The binder covered a largely helical surface of the IrrE N-terminal-like domain-containing protein from Spirosoma, where aliphatic and aromatic side chains lay among polar and basic ones. The binder was a nanobody (VHH), and both chains were numbered sequentially, without an antibody numbering scheme. None of the designs was made or assayed; all structures and outcomes were computed.

Target sequence: MVPELQGTPASVDPLTGTMLVSAQWWNSASFDERLFVLLHECGHLEAQGGEFEADRWALDTYAQKGYSLKGAVLAFTHIMPFTTTEQYQRGTALLRQALQLQHSPTGSNR

Starting nanobody: QVQLVESGGGLVQAGGSLRLSCAASGSVDRHYIWGWYRQAPGKQRELVAAIAGNPIIDYADSVKGRFTLSRDNAKNTVYLQMNSLKPEDTAVYYCNVNLRRSYWGQGTQVTVSS

Folding the sequences together gives this model.
């Protein structure tokens, strides 16, 4: 379930797979904000985990589909209010994962 | 094209402090992900700290509480304040900016003596 994301309330019913998204938020959201939120909710259905697993699944999907990992991280930072320790921990984990997934500096495996 | 210039490295005694700077030239979006990496002789390059957004900051466990990463968007510059330095912090420190591709600075040497 997407917790209280300011300006972007979205949720998924795990029994039916139905997603609910605020129309007002959707109309003003950026591409990456829309995509990351949708993939995060799909992650709840696919990964069976909590918020960290849904975030991880969403970013892994970004990498697999060739979307901008920077775009996902920045979308997360715009959506998340950062009012709890968990929200900061999720942001930190997402940033770390994105940097690990990027094609990195040459020569490190020689 | 983004060019990165690191500065602020040098020799310091254990327990001392240094402040590294990384200034970007060219058209740099303030929304870039900035990072500091380091590489000690014979070791792989490792993340030290990274900053994105408003603000999320990740620190390597070995530096958490001792190093502070900050960003000055007006100057397109990030700073790494390194306090309570230990000999194991000795390494070449590299600045990185991540957009569609990675840009790296030339590196600045930090040497911490006993």
């Amino acid at each position: 379930m997407v917790p209280e994301l300011q300006g972007t309330p979205a949720s998924v019913d795990p029994l039916t797979g139905t997603m609910l998204v605020s129309a007002q938020w959707w109309n003003s959201a950026s591409f990456d904000e829309r995509l990351f939120v949708l993939l995060h909710e799909c992650g709840h259905l696919e990964a069976q985990g909590g918020e960290f697993e849904a975030d991880r699944w969403a970013l892994d999907t970004y990498a697999q589909k060739g979307y901008s990992l920077k775009g996902a991280v920045l979308a997360f930072t715009h959506i998340m209010p950062f009012t709890t320790t968990e929200q900061y921990q999720r942001g930190t984990a997402l940033l770390r994962q994105a940097l690990q997934l990027q094609h990195s500096p040459t020569g490190s495996n020689r | 094209q983004v060019q990165l210039v690191e500065s602020g490295g040098g020799l310091v005694q254990a327990g001392g402090s240094l402040r590294l700077s990384c200034a970007a030239s060219g058209s740099v979006d303030r929304h870039y992900i900035w990072g500091w990496y380091r590489q000690a002789p014979g070791k792989q390059r490792e993340l030290v700290a990274a900053i994105a957004g408003n603000p999320i900051i990740d620190y390597a466990d070995s530096v958490k509480g001792r190093f502070t990463l900050s960003r000055d968007n007006a100057k397109n510059t990030v700073y790494l304040q390194m306090n309570s330095l230990k000999p194991e912090d000795t390494a070449v420190y590299y600045c990185n900016v991540n957009l569609r591709r990675s840009y790296w600075g030339q590196g600045t040497q930090v040497t911490v003596s006993s």

Each round modified the baseline, the best design up to that point, and substitutions were carried forward only where stated.

Round 1 introduced A50W in CDR2. The starting nanobody could not be placed reliably on the target, so the contacts of its Ala50 were unknown. Predicted binding was reduced. The variant also lacked a dependable position, leaving no contacts to explain the loss.

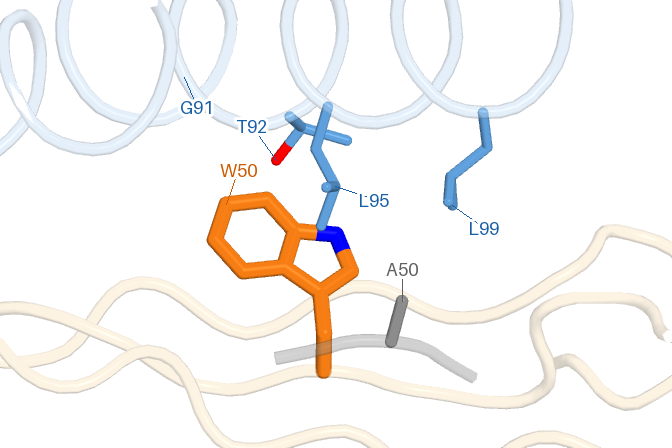
A50W, with the old side chain in gray, the new one in orange, and target Gly91, Thr92, Leu95 and Leu99 in blue. Dashes in these pictures mark polar contacts in a single prediction; a bond that most other predictions lack is treated as absent in the text.

Round 2 tested G53D at a CDR2 glycine whose partners were likewise undefined. Predicted binding was essentially unchanged, although the aspartate was modelled against target Thr77.

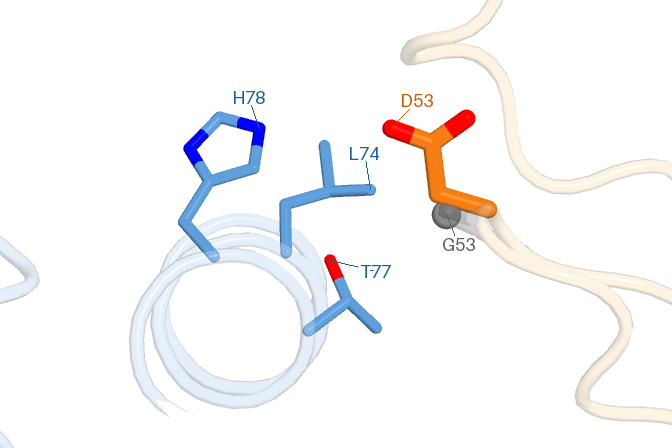
G53D with target Leu74, Thr77 and His78.

In round 3, D58G removed a CDR2 side chain that had no assignable contacts. The predicted effect was negative. Placement remained uncertain, so either the lost charge or the added backbone flexibility could have been responsible.

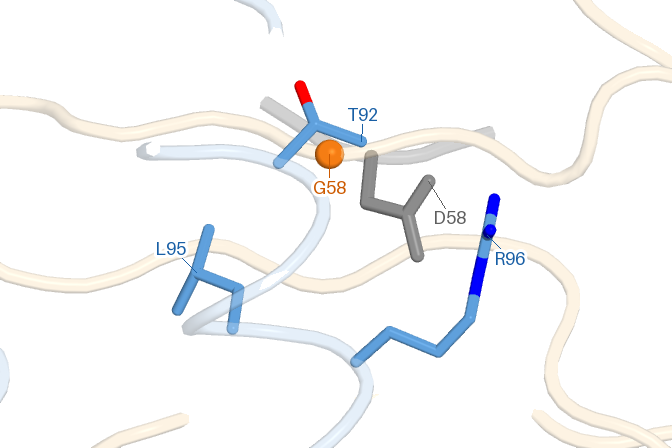
D58G with target Thr92, Leu95 and Arg96.

Round 4 made H31D in CDR1, where the histidine had no established partner. The modelled interface improved, and this design became the baseline. The nanobody now took a defined position, with its Asp31 hydrogen-bonded to target His78. A short acidic side chain plausibly suited a helix bearing both that histidine and Lys70.

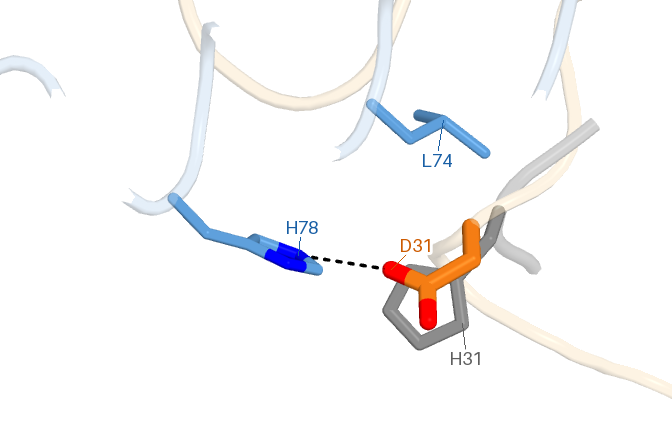
H31D with target Leu74 and His78.

Round 5 tried A50M, replacing an alanine that only grazed target Leu95 and Leu99. The variant was predicted to bind far more weakly and could no longer be placed reliably. Since tryptophan had also been unfavorable, this position probably had little room, even for a hydrophobic side chain facing leucines.

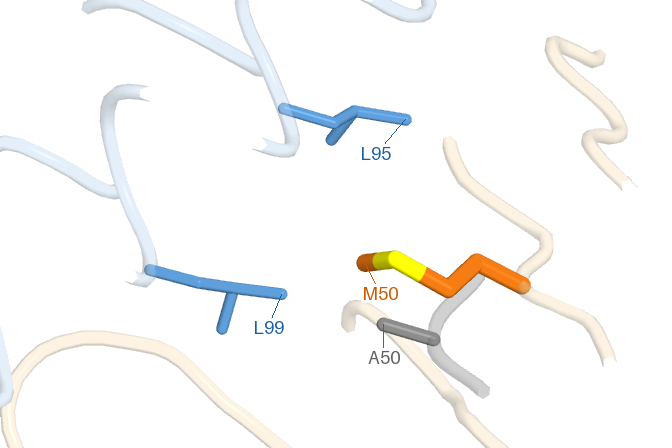
A50M with target Leu95 and Leu99.

Round 6 combined Y32N/A52V/I56L. Binder Tyr32 had no persistent contact, Ala52 rested on target Leu95, and Ile56 lay against target Phe82, Gly91 and Leu95. The predicted effect was neutral. The new valine added target Val73, the new leucine lost target Leu95, and binder Leu99 gained packing and a backbone hydrogen bond with target Gln102. Gains and losses may have cancelled.

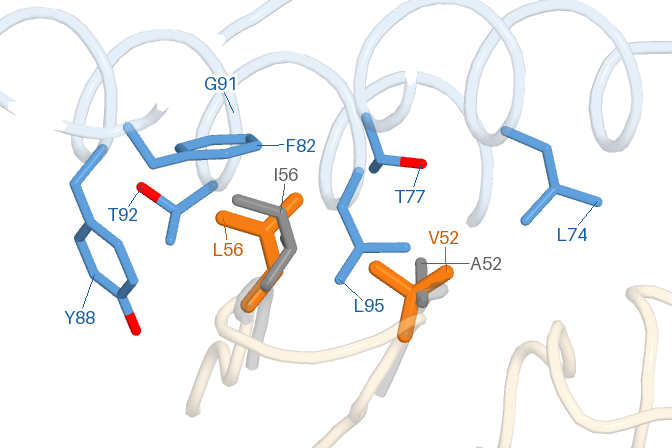
I56L and A52V with target residues including Phe82, Gly91 and Leu95.

Round 7 applied I33P/P55E/L99I. Binder Ile33 had contacted target Lys70, Val73 and Leu95; Pro55 had met target Phe82 and Tyr88; and binder Leu99 had leaned on target Lys70. The modelled interface deteriorated sharply, and no trustworthy arrangement remained. Proline may have distorted CDR1, or glutamate may have been poorly accommodated beside aromatic rings, but the effects could not be separated.

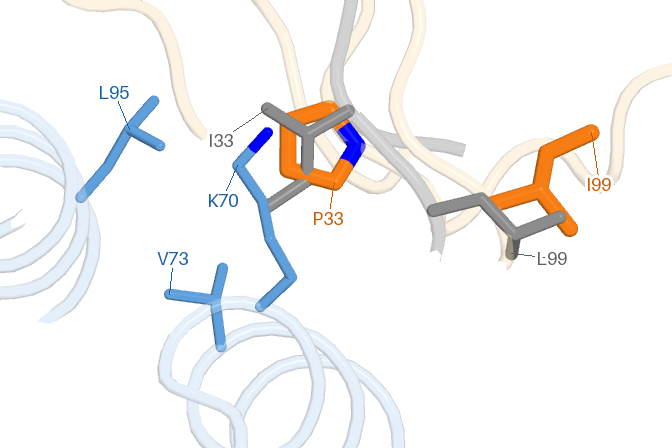
I33P and L99I with target Lys70, Val73 and Leu95.

In round 8, L99F enlarged the CDR3 leucine that rested against target Lys70. Predicted binding stayed about level. The phenylalanine met target Leu74 instead, apparently trading one contact for another of similar value.

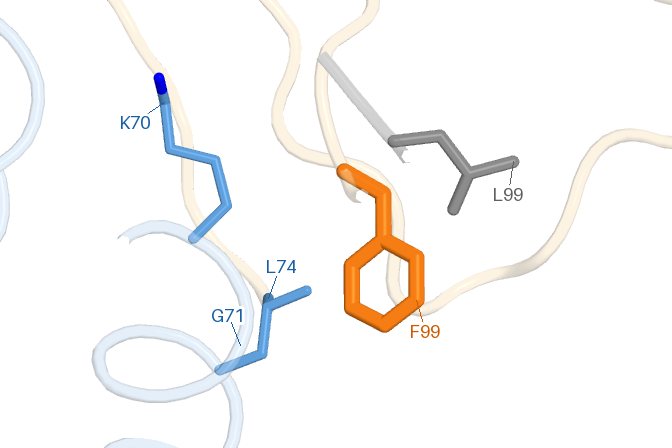
L99F with target Lys70, Gly71 and Leu74.

Round 9 introduced Y32N/P55I/R100S. Of the residues replaced, only Pro55 had steady contacts, with target Phe82 and Tyr88. The design was predicted to bind much more tightly and became the baseline. The nanobody shifted: its Ile55 packed against target Thr77 and Phe82, while its Asn32 and Ser100 brushed target Leu74 and His103, respectively. Binder Leu99 gained contacts with target Leu69 and Leu99 and a backbone hydrogen bond to target Gln102, which lost its bond to binder Asn98. Isoleucine may have offered a better hydrophobic fit than proline, though no substitution could be credited alone.

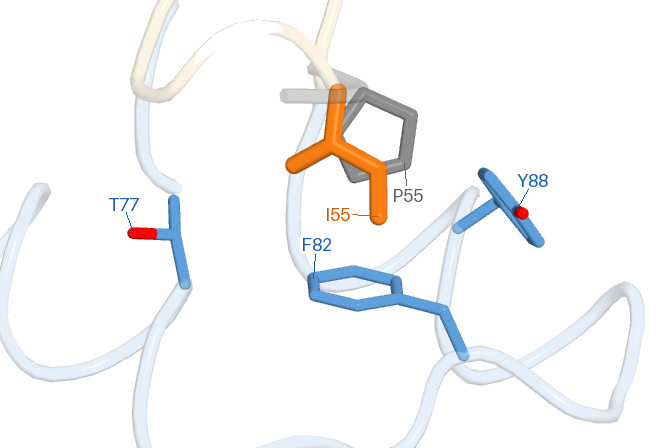
P55I with target Thr77, Phe82 and Tyr88.

Round 10 examined I56L by itself, at an isoleucine now touching target Phe82, Tyr88, Gly91 and Leu95. There was no appreciable change in predicted binding. Leucine gained target Thr77 while giving up Tyr88 and Leu95, suggesting that this patch accepted either aliphatic shape.

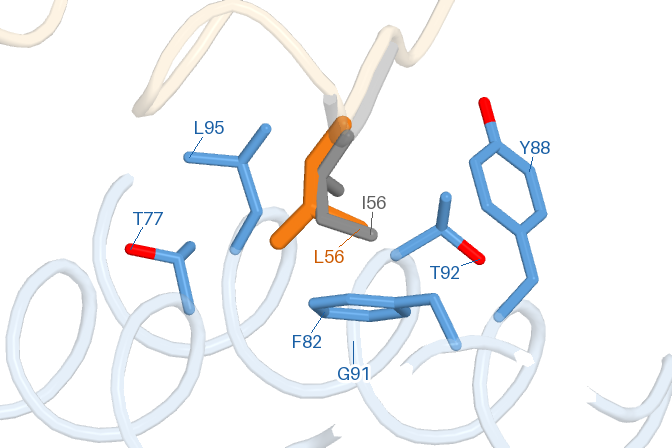
I56L with target residues including Thr77, Phe82, Tyr88 and Leu95.

Round 11 altered CDR1 with D31N/N32Y/I33L. Binder Asp31 had bonded to target His78 and packed against Leu74, which binder Asn32 also skimmed; the isoleucine had contacted target Lys70, Val73 and Leu74. The combination was predicted to destabilize the complex severely, and the binding position became uncertain. Loss of the charge, the returning tyrosine or the altered branching could each have contributed.

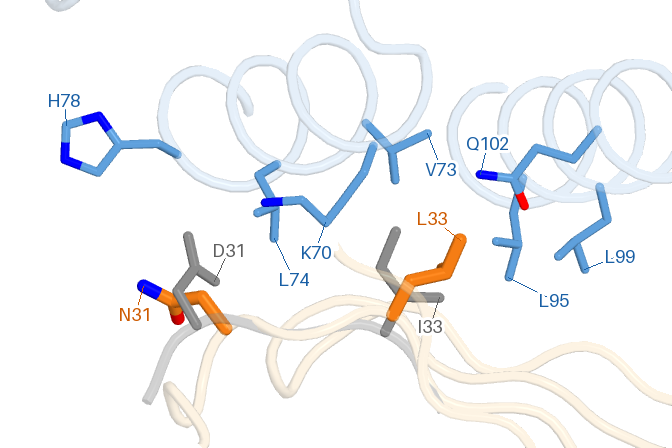
I33L and D31N with target residues including Lys70, Val73, Leu74 and His78.

In round 12, N98V replaced a CDR3 asparagine lying against target Lys70. Predicted binding was improved, and the substitution joined the baseline. The valine packed against target Gln102. Binder Ile33 exchanged target Leu74 for Leu95 and Leu99, binder Asp31 swapped its bond to target His78 for a backbone hydrogen bond to Lys70, and binder Leu99 left target Leu69. The benefit may therefore have come partly from better seating of CDR1.

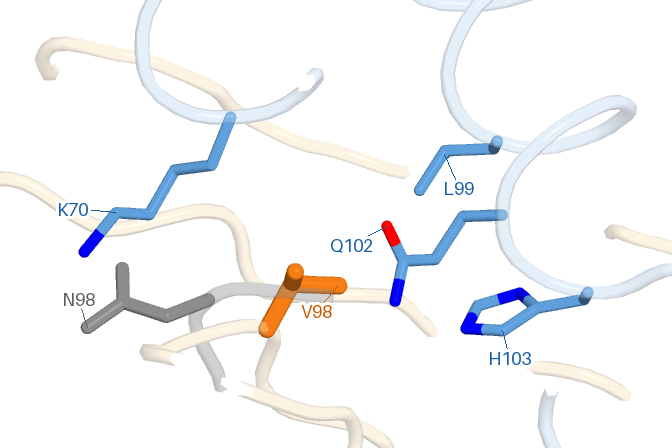
N98V with target Lys70, Leu99, Gln102 and His103.

Round 13 tested Y59D at a CDR2 tyrosine in marginal contact with target Arg96. The modelled interface was about as good as before. The aspartate formed a salt bridge with that arginine, while packing was both gained and lost elsewhere. The cost of desolvating the charges may have offset their attraction.

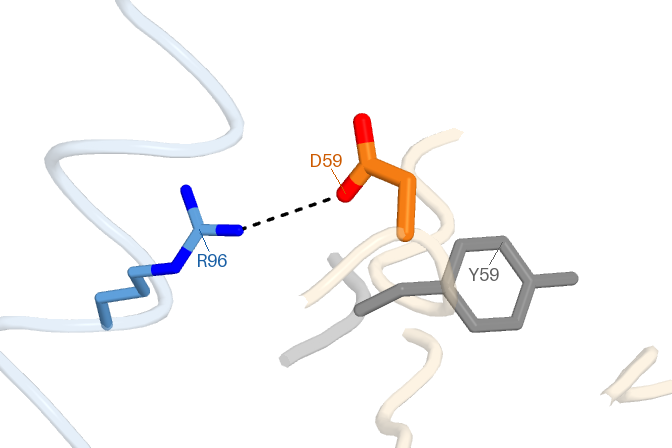
Y59D with target Arg96.

Round 14 made I33M, where the isoleucine sat among target Lys70, Val73, Leu95 and Leu99. Predicted binding held steady. Methionine kept the same partners, consistent with a site tolerating another nonpolar chain, and binder Asp31 switched its hydrogen bonding from target Lys70 back to His78.

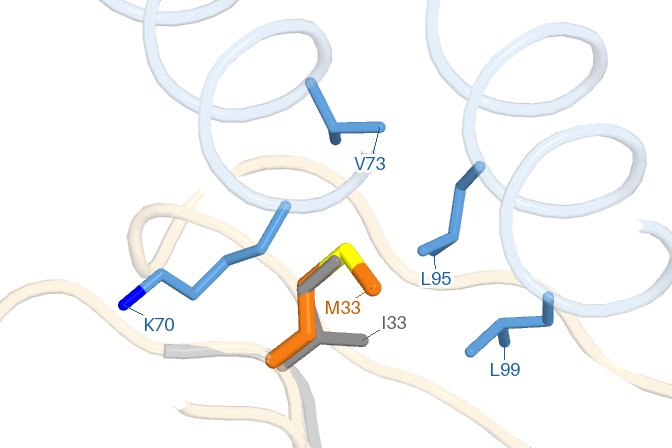
I33M with target Lys70, Val73, Leu95 and Leu99.

In round 15, N96S shortened a CDR3 residue that scarcely reached target His103. The predicted effect was negligible. The serine remained equally peripheral, and new contacts from binder Ser102 to target Gln102 and His103 may have balanced the loss of binder Asp31's backbone bond.

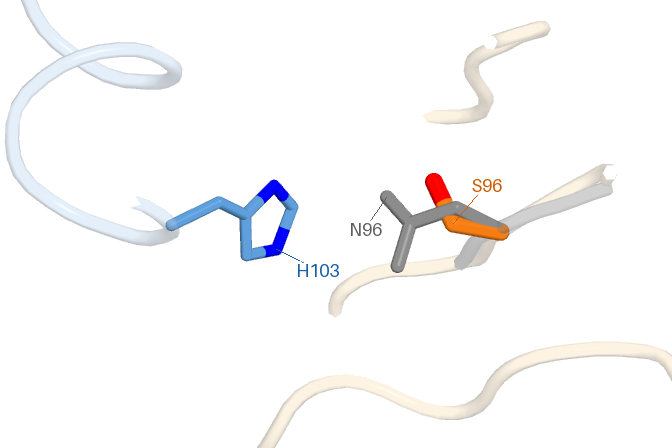
N96S with target His103.

Round 16 reversed a CDR3 charge with R101E, at an arginine that lightly touched target Gln102. Predicted binding was effectively unchanged. Glutamate only grazed target Gln102 and Arg110, probably too loosely for its charge to matter.

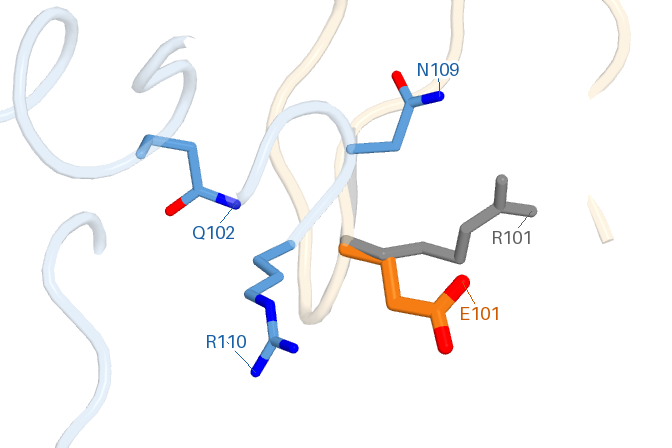
R101E with target Gln102, Asn109 and Arg110.

Round 17 combined D31E/L99T/S102K. Binder Asp31 had a backbone bond to target Lys70 and rested on Leu74, binder Leu99 just reached target Lys70, and binder Ser102 hydrogen-bonded to target His103. The predicted effect was strongly negative. The glutamate bonded to target His78 and the threonine made a backbone bond to target Lys70, but the lysine merely brushed target Gln102. Binder Tyr37 lost its hold on target His103, and binder Ile33 lost target Leu99. Disruption around that histidine was a plausible cause, though no substitution was isolated.

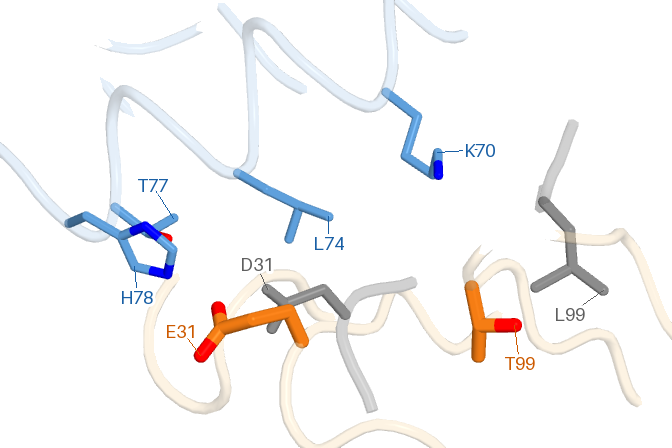
D31E and L99T with target Lys70, Leu74, Thr77 and His78.

Round 18 introduced D58L/V98F/S102T. Binder Asp58 had contacted target Thr92 and formed a salt bridge with Arg96, while the valine and serine had engaged target Gln102 and His103, respectively. The modelled interface deteriorated. Leucine lay against target Leu95 and Arg96, phenylalanine moved to target Lys70, threonine found no lasting partner, and CDR1 contacts rearranged. Losing the salt bridge may have mattered, in keeping with D58G, but the other substitutions could also have contributed.

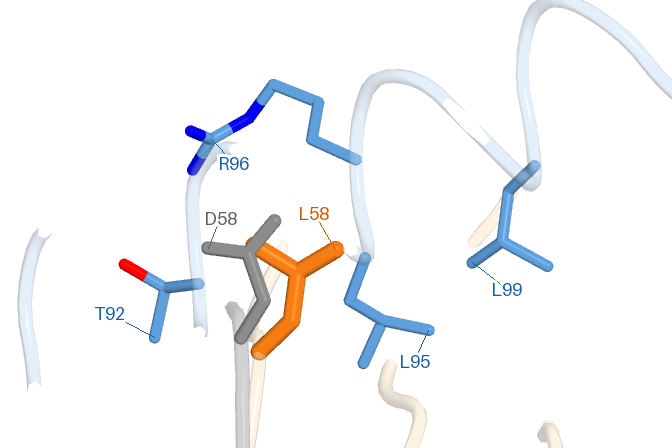
D58L with target Thr92, Leu95, Arg96 and Leu99.

In round 19, L99G removed a binder side chain that only skimmed target Lys70. The variant was predicted to bind about as tightly as the baseline. Glycine kept that marginal contact, although binder Asp31 lost its backbone bond, suggesting that the leucine contributed little in this arrangement.

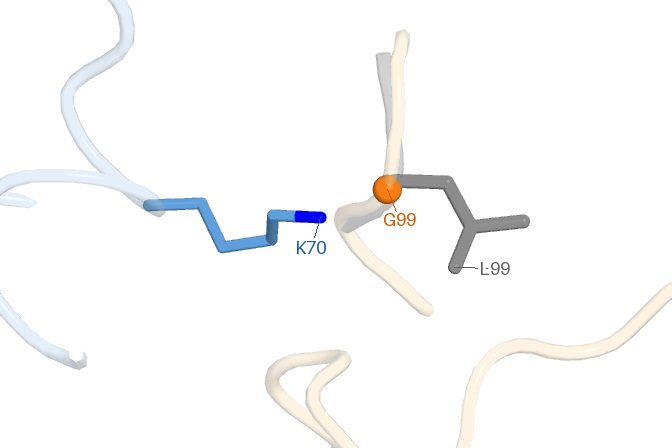
L99G with target Lys70.

The best design was that of round 12, carrying H31D/Y32N/P55I/N98V/R100S. It was predicted to bind far more tightly than the starting nanobody, with a confidently modelled interface.

Final nanobody: QVQLVESGGGLVQAGGSLRLSCAASGSVDRDNIWGWYRQAPGKQRELVAAIAGNIIIDYADSVKGRFTLSRDNAKNTVYLQMNSLKPEDTAVYYCNVVLSRSYWGQGTQVTVSS

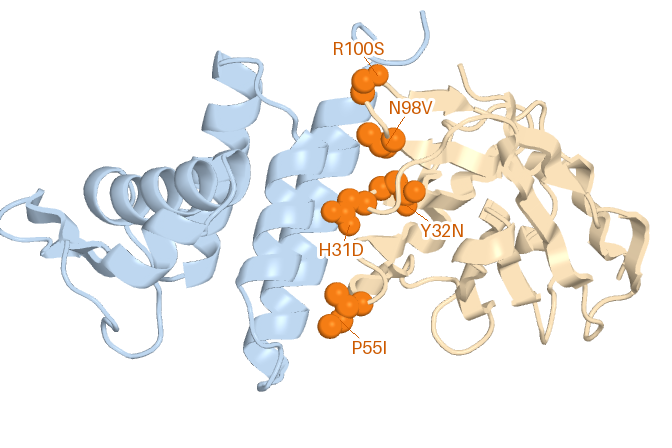
The final complex, with the target in pale blue, the binder in pale orange and side chains differing from the start as orange spheres.

Overall, the predictions favored an aliphatic center built from CDR1 and CDR2. Binder Ile33 spanned target Lys70, Val73, Leu95 and Leu99; binder Ile55 met target Thr77 and Phe82; and binder Ile56 covered target Phe82, Tyr88, Gly91, Thr92 and Leu95. Methionine at binder position 33 and leucine at 56 were tolerated. The nanobody's small Ala50 and Ala52 fitted against target Leu95, and its framework Leu47 against target Leu99.

Around this center, the models favored aspartate at binder position 31, near target Lys70 and His78, aspartate at 58, paired with target Arg96, and valine at 98, against target Gln102. Binder Tyr37, Ser102 and Trp104 held target His103 through hydrogen bonds and aromatic packing. Single substitutions at binder positions 53, 59, 96, 99 and 101 made little predicted difference. The clearest things to avoid were bulk at binder position 50 and removal of the Asp58 side chain. Proline at 33, glutamate at 55, and replacement of the binder's Asp31 or Ser102 also appeared unfavorable, but were judged only in combinations.